Student: The site on the swarming motility protein SwrAA, from Bacillaceae, mixes charged side chains with tyrosines, leucines and methionine. How can a 71-residue minibinder cover the greasy parts while satisfying the polar ones?

The target is: MKKTSYQRELVYQGLVDEMSSVVSQLNAQASYSKYIRLFCMYLANYTAKSTIDEIDQSCVKDYFKYLTKSHKRLSITLSDIKKSMQMISDALQIDFDQSINDFSMTNSDLWNNLK

The starting binder is: SLKKEIEKIYEKNKEIIVKKAKEGKKAEAERQLESGKKEIEAKASGKIVDEITEKLEDVLFEGIQMYRLNQ

In silico complex, binder last:
């Protein structure tokens, strides 16, 4: 199914509004704004998901794979990826399974090259 | 081969679209996407055109949002 620029923007804004509402209860809301928007851009562009209830561990795993593969195009750092992980953990209360943690840790050379 | 030609057209247009979008030049990036679509239409069927256009729209939206994030 093709998405128009208008449909992408609508889904994006809805997701940002939902995520911001969830995060508003956290002490670090302002520091998460960038990472909310980055995640919602990914969801609107590359997934069929339009509500936060649809987000599961598989979705989150694919997101971090996307960030690590696309970091140069996105101009993001290792710090950005770590803060994205923290935001998702705090906001969605998804227990990162061992495979997500292993992916992050077992790719230490990749992390060193993300500069 | 036709596949390699289309890949070159896609990569050329993607590079320009991403650059323009990340600089906040949305209208210029949109014009480049339309130009790239026309280039592909000259060489390929509508299904391939649709697939490549969607990929270019992905990176256009992505670039625009990255510009907004960095403001």
């Amino acid at each position: 199914m093709k998405k128009t620029s208008y449909q992408r923007e609508l889904v994006y804004q809805g997701l940002v509004d939902e995520m911001s509402s969830v995060v508003s209860q956290l002490n670090a809301q302002a520091s998460y704004s960038k990472y909310i928007r980055l995640f919602c851009m990914y969801l609107a562009n590359y997934t069929a998901k339009s509500t936060i209830d649809e987000i599961d561990q598989s979705c989150v795993k694919d997101y971090f794979k996307y960030l690590t593969k696309s970091h140069k195009r996105l101009s993001i750092t290792l710090s950005d990826i770590k803060k994205s992980m923290q935001m998702i953990s705090d906001a969605l209360q998804i227990d990162f399974d061992q495979s997500i943690n292993d992916f992050s840790m077992t790719n230490s050379d990749l992390w060193n090259n993300l500069k | 081969s036709l596949k390699k030609e289309i890949e070159k057209i896609y990569e050329k247009n993607k590079e320009i679209i991403v650059k323009k979008a990340k600089e906040g030049k949305k209208a210029e990036a949109e014009r480049q996407l339309e130009s790239g679509k026309k280039e592909i239409e000259a060489k390929a069927s509508g299904k391939i055109v649709d697939e490549i256009t969607e990929k270019l729209e992905d990176v256009l939206f992505e670039g625009i949002q990255m510009y907004r994030l960095n403001q």

Tutor: We can compare each mutant with the incumbent, the best design so far. Structures and binding effects alike are computed, not measured, and may be mistaken.

Student: Is alanine in place of the binder's Val18 predicted to strengthen or weaken binding?

Tutor: Predicted to strengthen it, so this becomes the incumbent. Val18, on helix 1, rests against target Arg73, while alanine makes no steady contact. Binder Lys14 also stops crowding Arg73, so reduced charge repulsion may contribute.

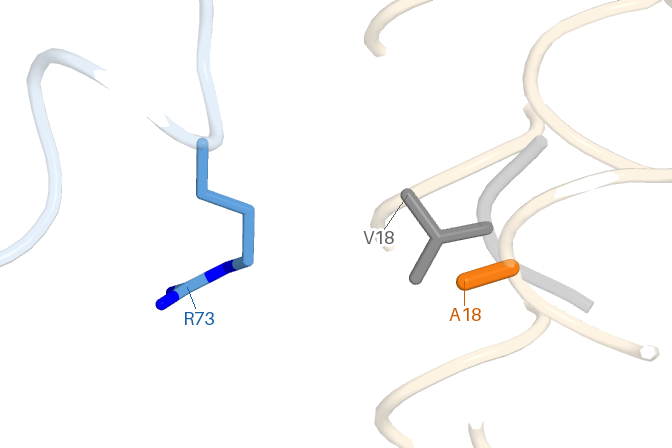
Alanine (orange) in place of Val18 (gray), with target Arg73 (blue). Here and below, any dashes link polar atoms that lie close in one sampled model; only those that persist from model to model count as bonds in the text.

Student: With aspartate in place of Glu57, arginine in place of Phe61 and isoleucine in place of Asn70, does it hold on as well?

Tutor: No, predicted binding is far weaker, with no reliable placement. Phe61, on helix 3, lies against target Arg8, Tyr12, Met41 and their neighbours. A positive charge probably suits that patch poorly, though the replacements aren't tested separately.

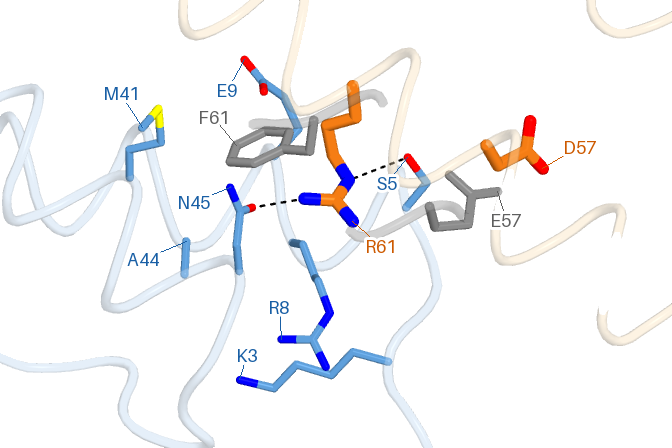
Arginine in place of Phe61 and aspartate in place of Glu57, with target Ser5, Arg8 and Met41.

Student: Is binding worse or better with tyrosine in place of Asp50, glycine in place of Glu62 and tryptophan in place of Leu69?

Tutor: Far worse in the prediction, which leaves the complex uncertain. Binder Glu62 hydrogen-bonds to target Tyr46 and Tyr66 and pairs with Arg73, which glycine cannot do. Tryptophan might also crowd the spot beside target Arg37 and Leu38.

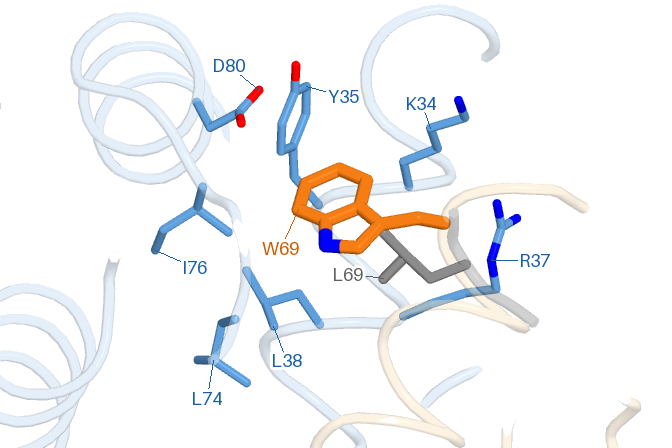
Tryptophan in place of Leu69, with target Lys34, Arg37 and Leu38.

Student: I'm considering ordering aspartate in place of Glu11, phenylalanine in place of Glu62 and lysine in place of Met66. Better or worse?

Tutor: Worse; predicted binding drops sharply, and no dependable arrangement emerges. Glu11 has no steady contact, so the likelier causes are losing Glu62's carboxylate and putting charge where binder Met66 meets target Leu38 and Leu74.

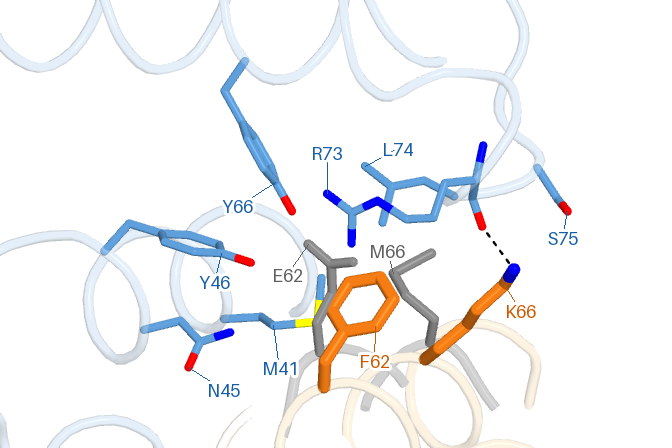
Phenylalanine in place of Glu62 and lysine in place of Met66, with target Tyr46, Arg73 and Leu74.

Student: Would I regret ordering methionine in place of Leu60?

Tutor: Not really; predicted binding is about the same, and the incumbent stays. Either side chain only grazes target Ser5.

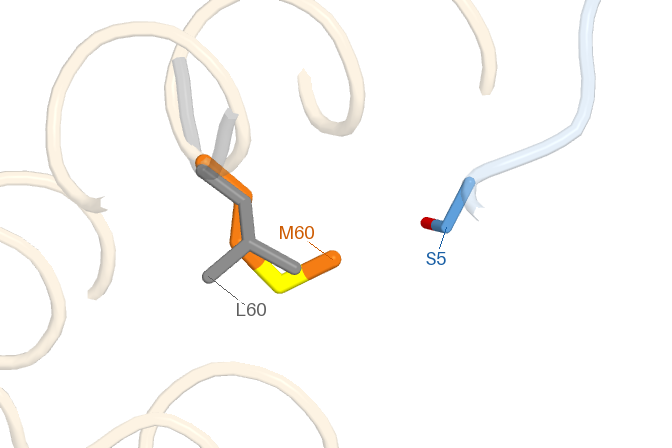
Methionine in place of Leu60, with target Ser5.

Student: Do lysine in place of Glu54, leucine in place of Gln65 and aspartate in place of Asn70 strengthen or weaken binding?

Tutor: They're predicted to weaken it. Lysine trades Glu54's hydrogen bonds for a like charge near target Arg8. Leucine still touches target Tyr12 and Met41 but cannot hydrogen-bond to Glu9, and binder Phe61 loses some packing. Any of these could contribute.

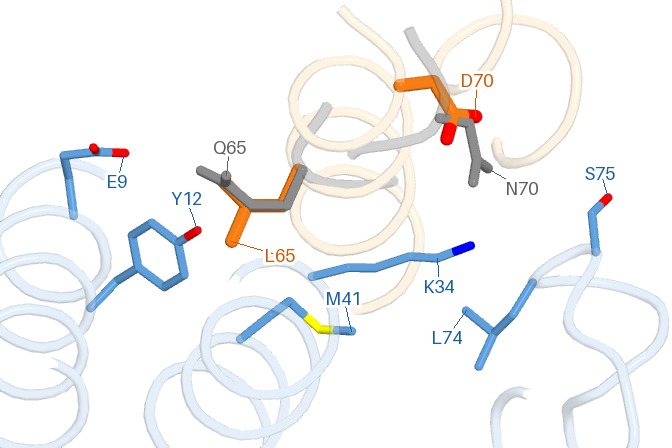
Leucine in place of Gln65 and aspartate in place of Asn70, with target Glu9, Tyr12 and Met41.

Student: Does it hold on as well with leucine in place of Asp50?

Tutor: Yes, about as well, as modelled, and the incumbent stays. The salt bridge to target Lys2 gives way to a glancing touch on Met1, suggesting that bridge is dispensable.

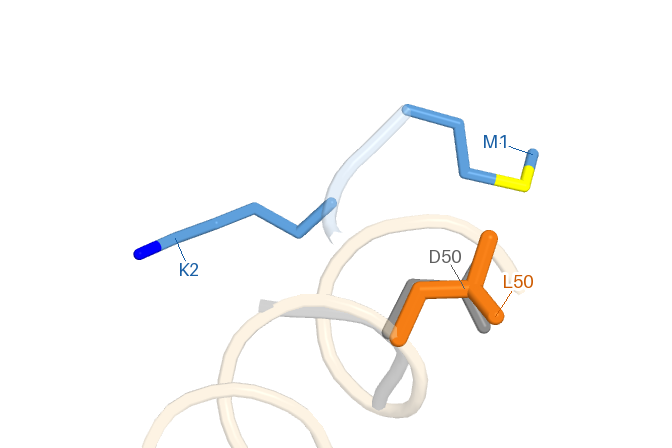
Leucine in place of Asp50, with target Met1 and Lys2.

Student: Is binding worse or better with methionine in place of Lys22, leucine in place of Asp58 and asparagine in place of Gln65?

Tutor: Better, by prediction, and all three carry forward. Lys22 only brushed target Arg73, whereas methionine settles against Leu74. Leu58 gives up a salt bridge to target Arg8 but covers Asn45 as well as Tyr46. Asn65 loses the hydrogen bond to target Glu9. Added nonpolar contact may outweigh those losses.

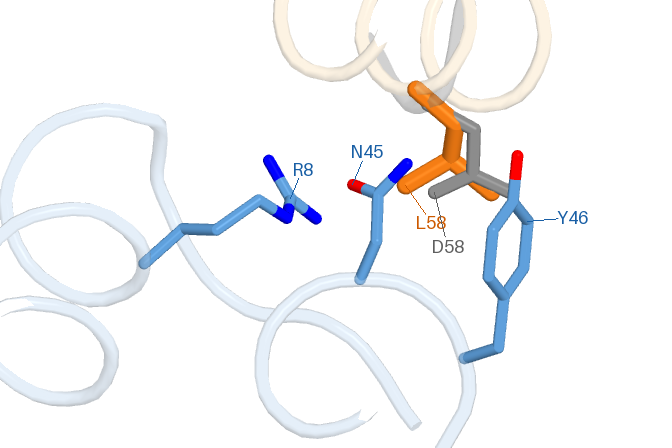
Leucine in place of Asp58, with target Arg8, Asn45 and Tyr46.

Student: Suppose I order serine in place of Glu54, tyrosine in place of Asn65 and isoleucine in place of Leu69. Better or worse?

Tutor: Better; predicted binding improves, making this the incumbent. Tyr65 keeps target Tyr12 and Met41, adds Arg8 and hydrogen-bonds to Glu9. A ring tipped with a hydroxyl plausibly suits that mixed patch, though its effect isn't isolated. Ser54 eases off target Lys2, Ile69 keeps only target Arg37, and binder Phe61 covers less.

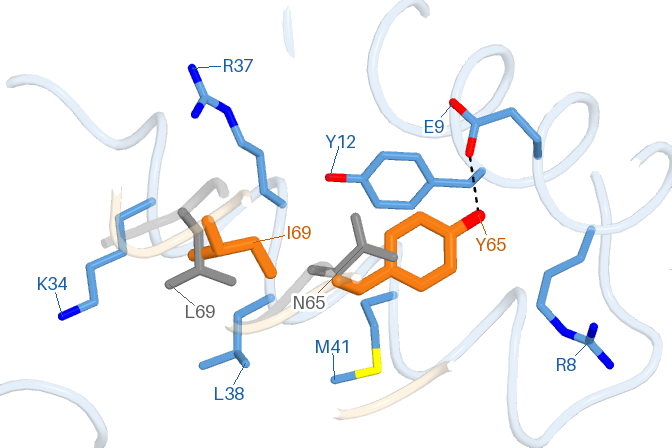
Isoleucine in place of Leu69 and tyrosine in place of Asn65, with target Glu9, Tyr12 and Arg37.

Student: Would I regret asparagine in place of Leu58, tyrosine in place of Glu62 and methionine in place of Tyr65?

Tutor: Probably; predicted binding is much worse, with no trustworthy pose. The mutant removes leucine's nonpolar surface, the charge facing target Arg73 and the hydroxyl facing target Glu9, so the blame may be shared.

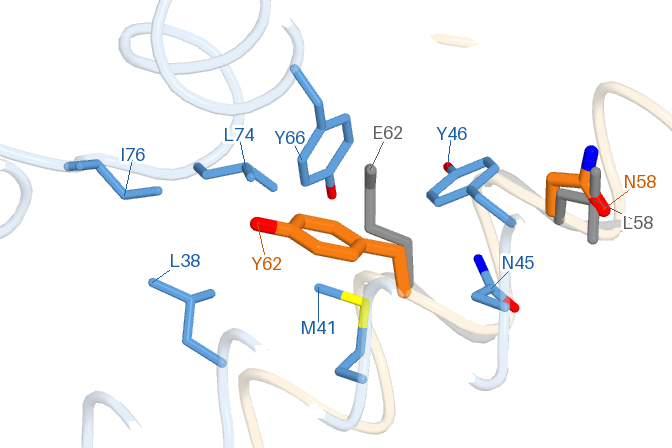
Tyrosine in place of Glu62 and asparagine in place of Leu58, overlaid on the earlier pose with target Asn45 and Tyr46.

Student: Do alanine in place of Lys14, phenylalanine in place of Glu62 and leucine in place of Tyr65 strengthen or weaken binding?

Tutor: They're predicted to weaken it greatly, leaving the placement unresolved. Removing Lys14's charge near target Arg73 apparently cannot offset losing the polar groups of Glu62 and Tyr65.

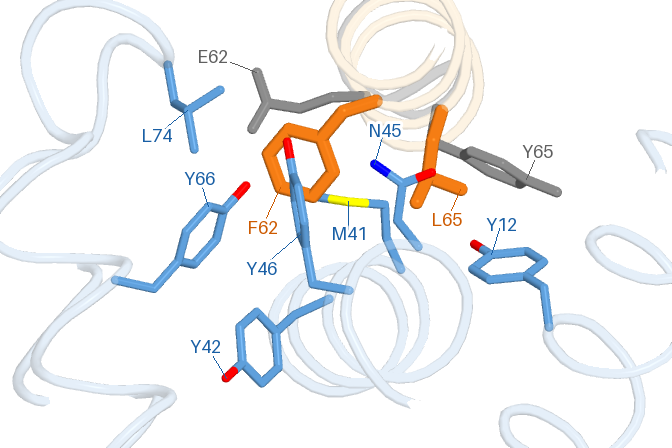
Phenylalanine in place of Glu62 and leucine in place of Tyr65, overlaid on the earlier pose with target Tyr12 and Tyr46.

Student: Does it hold on as well with arginine in place of Glu62?

Tutor: No, far less well in the prediction, with no convincing complex. This isolates position 62. A longer, positive side chain would likely repel target Arg73 and cannot accept hydrogen bonds from target Tyr46 and Tyr66.

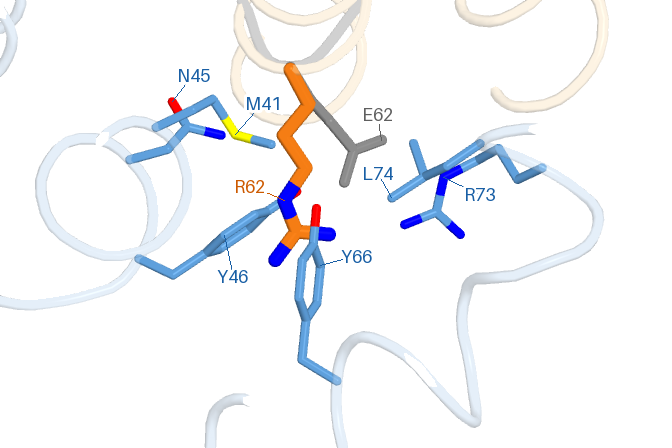
Arginine in place of Glu62, overlaid on the earlier pose with target Tyr46, Tyr66 and Arg73.

Student: Is binding worse or better with phenylalanine in place of Leu58?

Tutor: Worse, as computed. The backbone hydrogen bond to target Asn45 and contact with Tyr46 survive, but packing against Asn45 goes. Branched leucine seems to fit better than a flat ring.

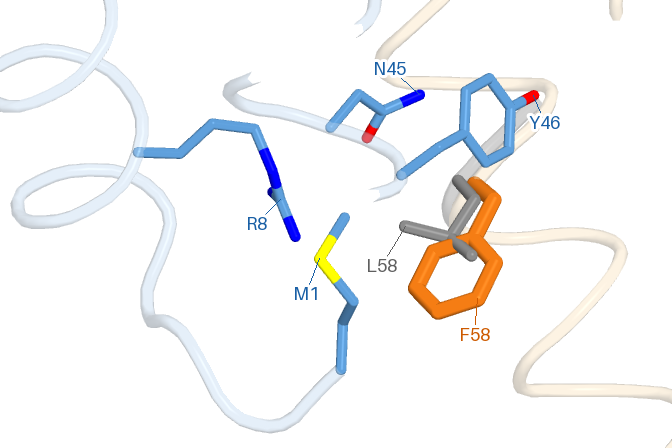
Phenylalanine in place of Leu58, with target Asn45 and Tyr46.

Student: I'm weighing glutamate in place of Asn70. Does it bind better or worse than the incumbent?

Tutor: Worse; predicted binding drops. Asparagine hardly reaches target Lys34, while glutamate forms a salt bridge with it, so the contacts don't explain the loss.

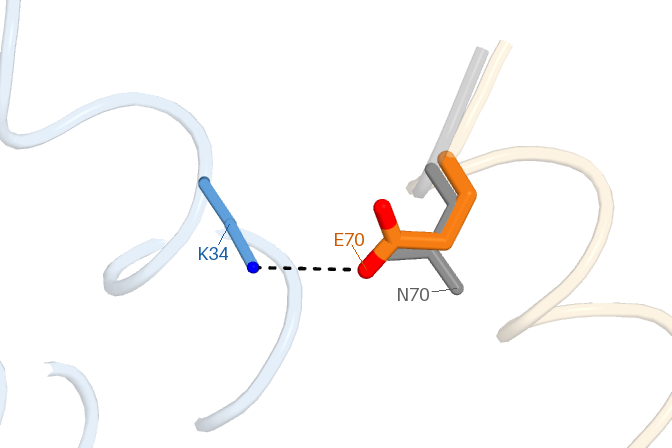
Glutamate in place of Asn70, with target Lys34.

Student: Would I regret threonine in place of Phe61, lysine in place of Tyr65 and tyrosine in place of Ile69?

Tutor: Probably; computed binding falls steeply, and the binder's position is uncertain. Both rings lying against target Arg8 disappear, and lysine may repel that arginine. Tyrosine's effect beside target Arg37 can't be separated out.

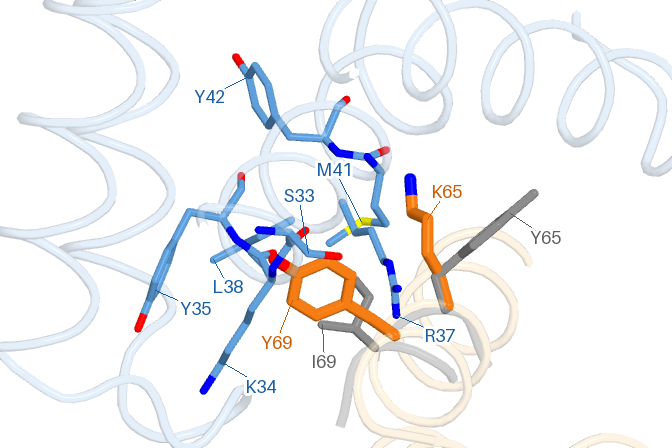
Tyrosine in place of Ile69 and lysine in place of Tyr65, overlaid on the earlier pose with target Arg37 and Met41.

Student: Do tyrosine in place of Glu62, tryptophan in place of Tyr65 and lysine in place of Arg68 strengthen or weaken binding?

Tutor: They're predicted to weaken it severely, with no reliable fit. Position 65 stays aromatic, and position 68, which paired with target Glu9, stays positive, so losing Glu62 is the main suspect.

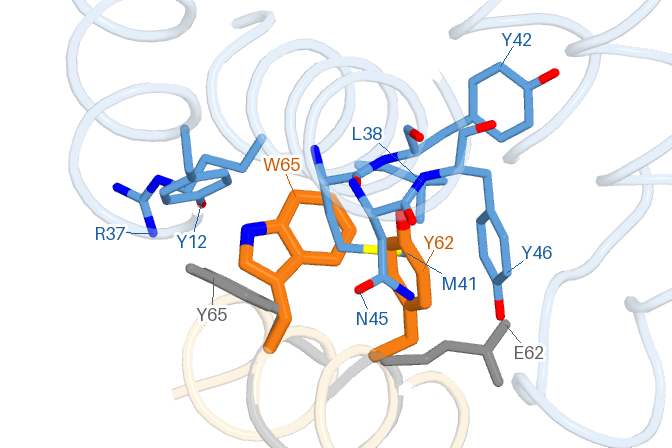
Tyrosine in place of Glu62 and tryptophan in place of Tyr65, overlaid on the earlier pose with target Tyr12 and Tyr46.

Student: With aspartate in place of Met22, aspartate in place of Ser54 and tryptophan in place of Glu62, does it hold on as well?

Tutor: No, the predicted hold is far poorer and the geometry unsettled. Methionine's greasy surface against target Leu74 is gone, and acids elsewhere apparently cannot stand in for Glu62.

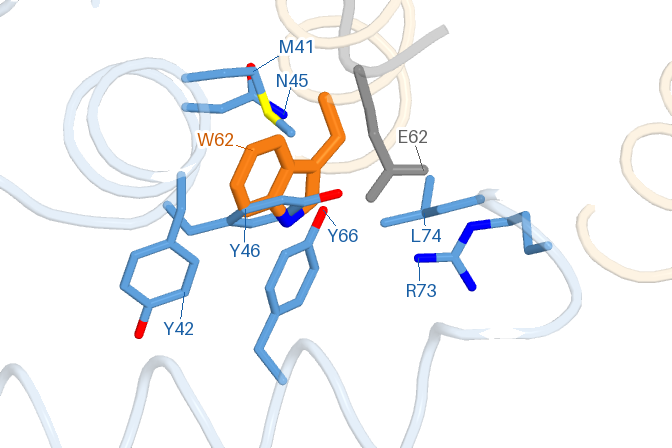
Tryptophan in place of Glu62, overlaid on the earlier pose with target Tyr46, Arg73 and Leu74.

Student: Is binding worse or better with arginine in place of Glu57, proline in place of Ile69 and isoleucine in place of Asn70?

Tutor: Far worse, by prediction, with no dependable placement. Arginine reverses the charge that paired with target Lys2, and proline may distort helix 3 where it meets target Arg37.

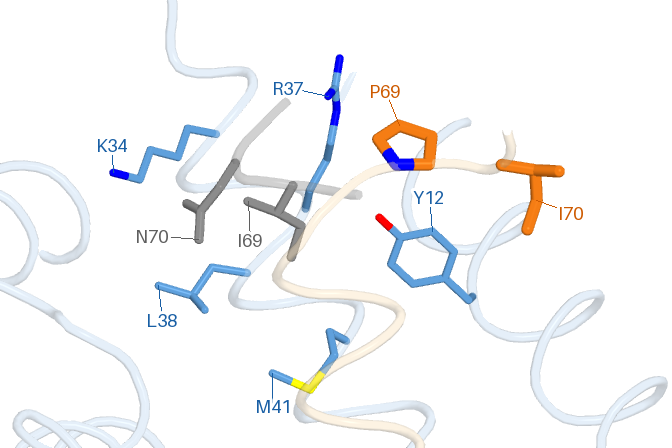
Proline in place of Ile69 and isoleucine in place of Asn70, overlaid on the earlier pose with target Lys34 and Arg37.

Student: If I order tyrosine in place of Phe61, aspartate in place of Glu62 and alanine in place of Met66, is binding better or worse?

Tutor: Worse; predicted binding drops heavily, and no clear pose emerges. Aspartate keeps the charge but may be too short for glutamate's partners. Alanine probably cannot cover target Leu38, Met41 and Leu74 as methionine does. No replacement can be blamed individually.

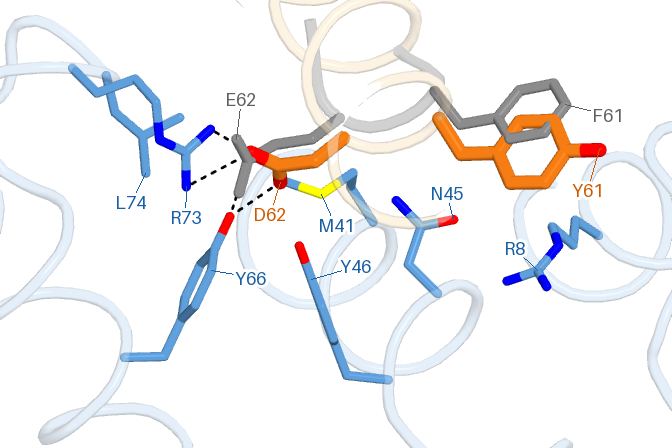
Aspartate in place of Glu62 and tyrosine in place of Phe61, with target Arg8, Tyr46 and Arg73.

Student: Which design comes out best?

Tutor: The incumbent carrying Ala18, Met22, Ser54, Leu58, Tyr65 and Ile69. It is predicted to bind far better than the start, with a confidently modelled interface.

Its sequence is: SLKKEIEKIYEKNKEIIAKKAMEGKKAEAERQLESGKKEIEAKASGKIVDEITSKLELVLFEGIYMYRINQ

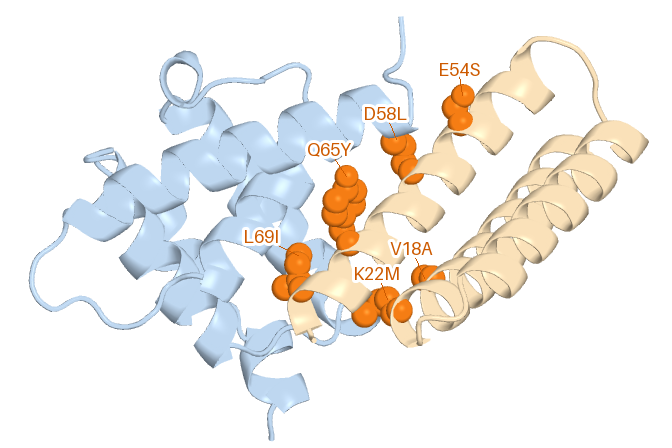
The final complex, with the target pale blue, the binder pale orange and side chains that differ from the start as orange spheres.

Student: So what does this target want from a binder?

Tutor: The predictions favor an interface carried by helix 3, with glutamate at 62 meeting target Tyr46, Tyr66 and Arg73. Every mutant lacking it fares far worse, though only arginine is tested alone.

Around it they favor nonpolar side chains: Leu58 against target Asn45 and Tyr46, Phe61 against target Ser5 and Arg8, Met66 over target Leu38, Met41 and Leu74, and Ile69 beside target Arg37. Binder Tyr65 supplies both packing and a hydrogen bond to target Glu9, which also pairs with binder Arg68. On helix 1, they favor a small residue at 18 and, less certainly, methionine at 22.

They argue against phenylalanine at 58 and glutamate at 70. From combined replacements only, they also caution against positive charge at 54, 57, 61, 65 or 66, and proline at 69. An added salt bridge at the rim is no guarantee of better predicted binding.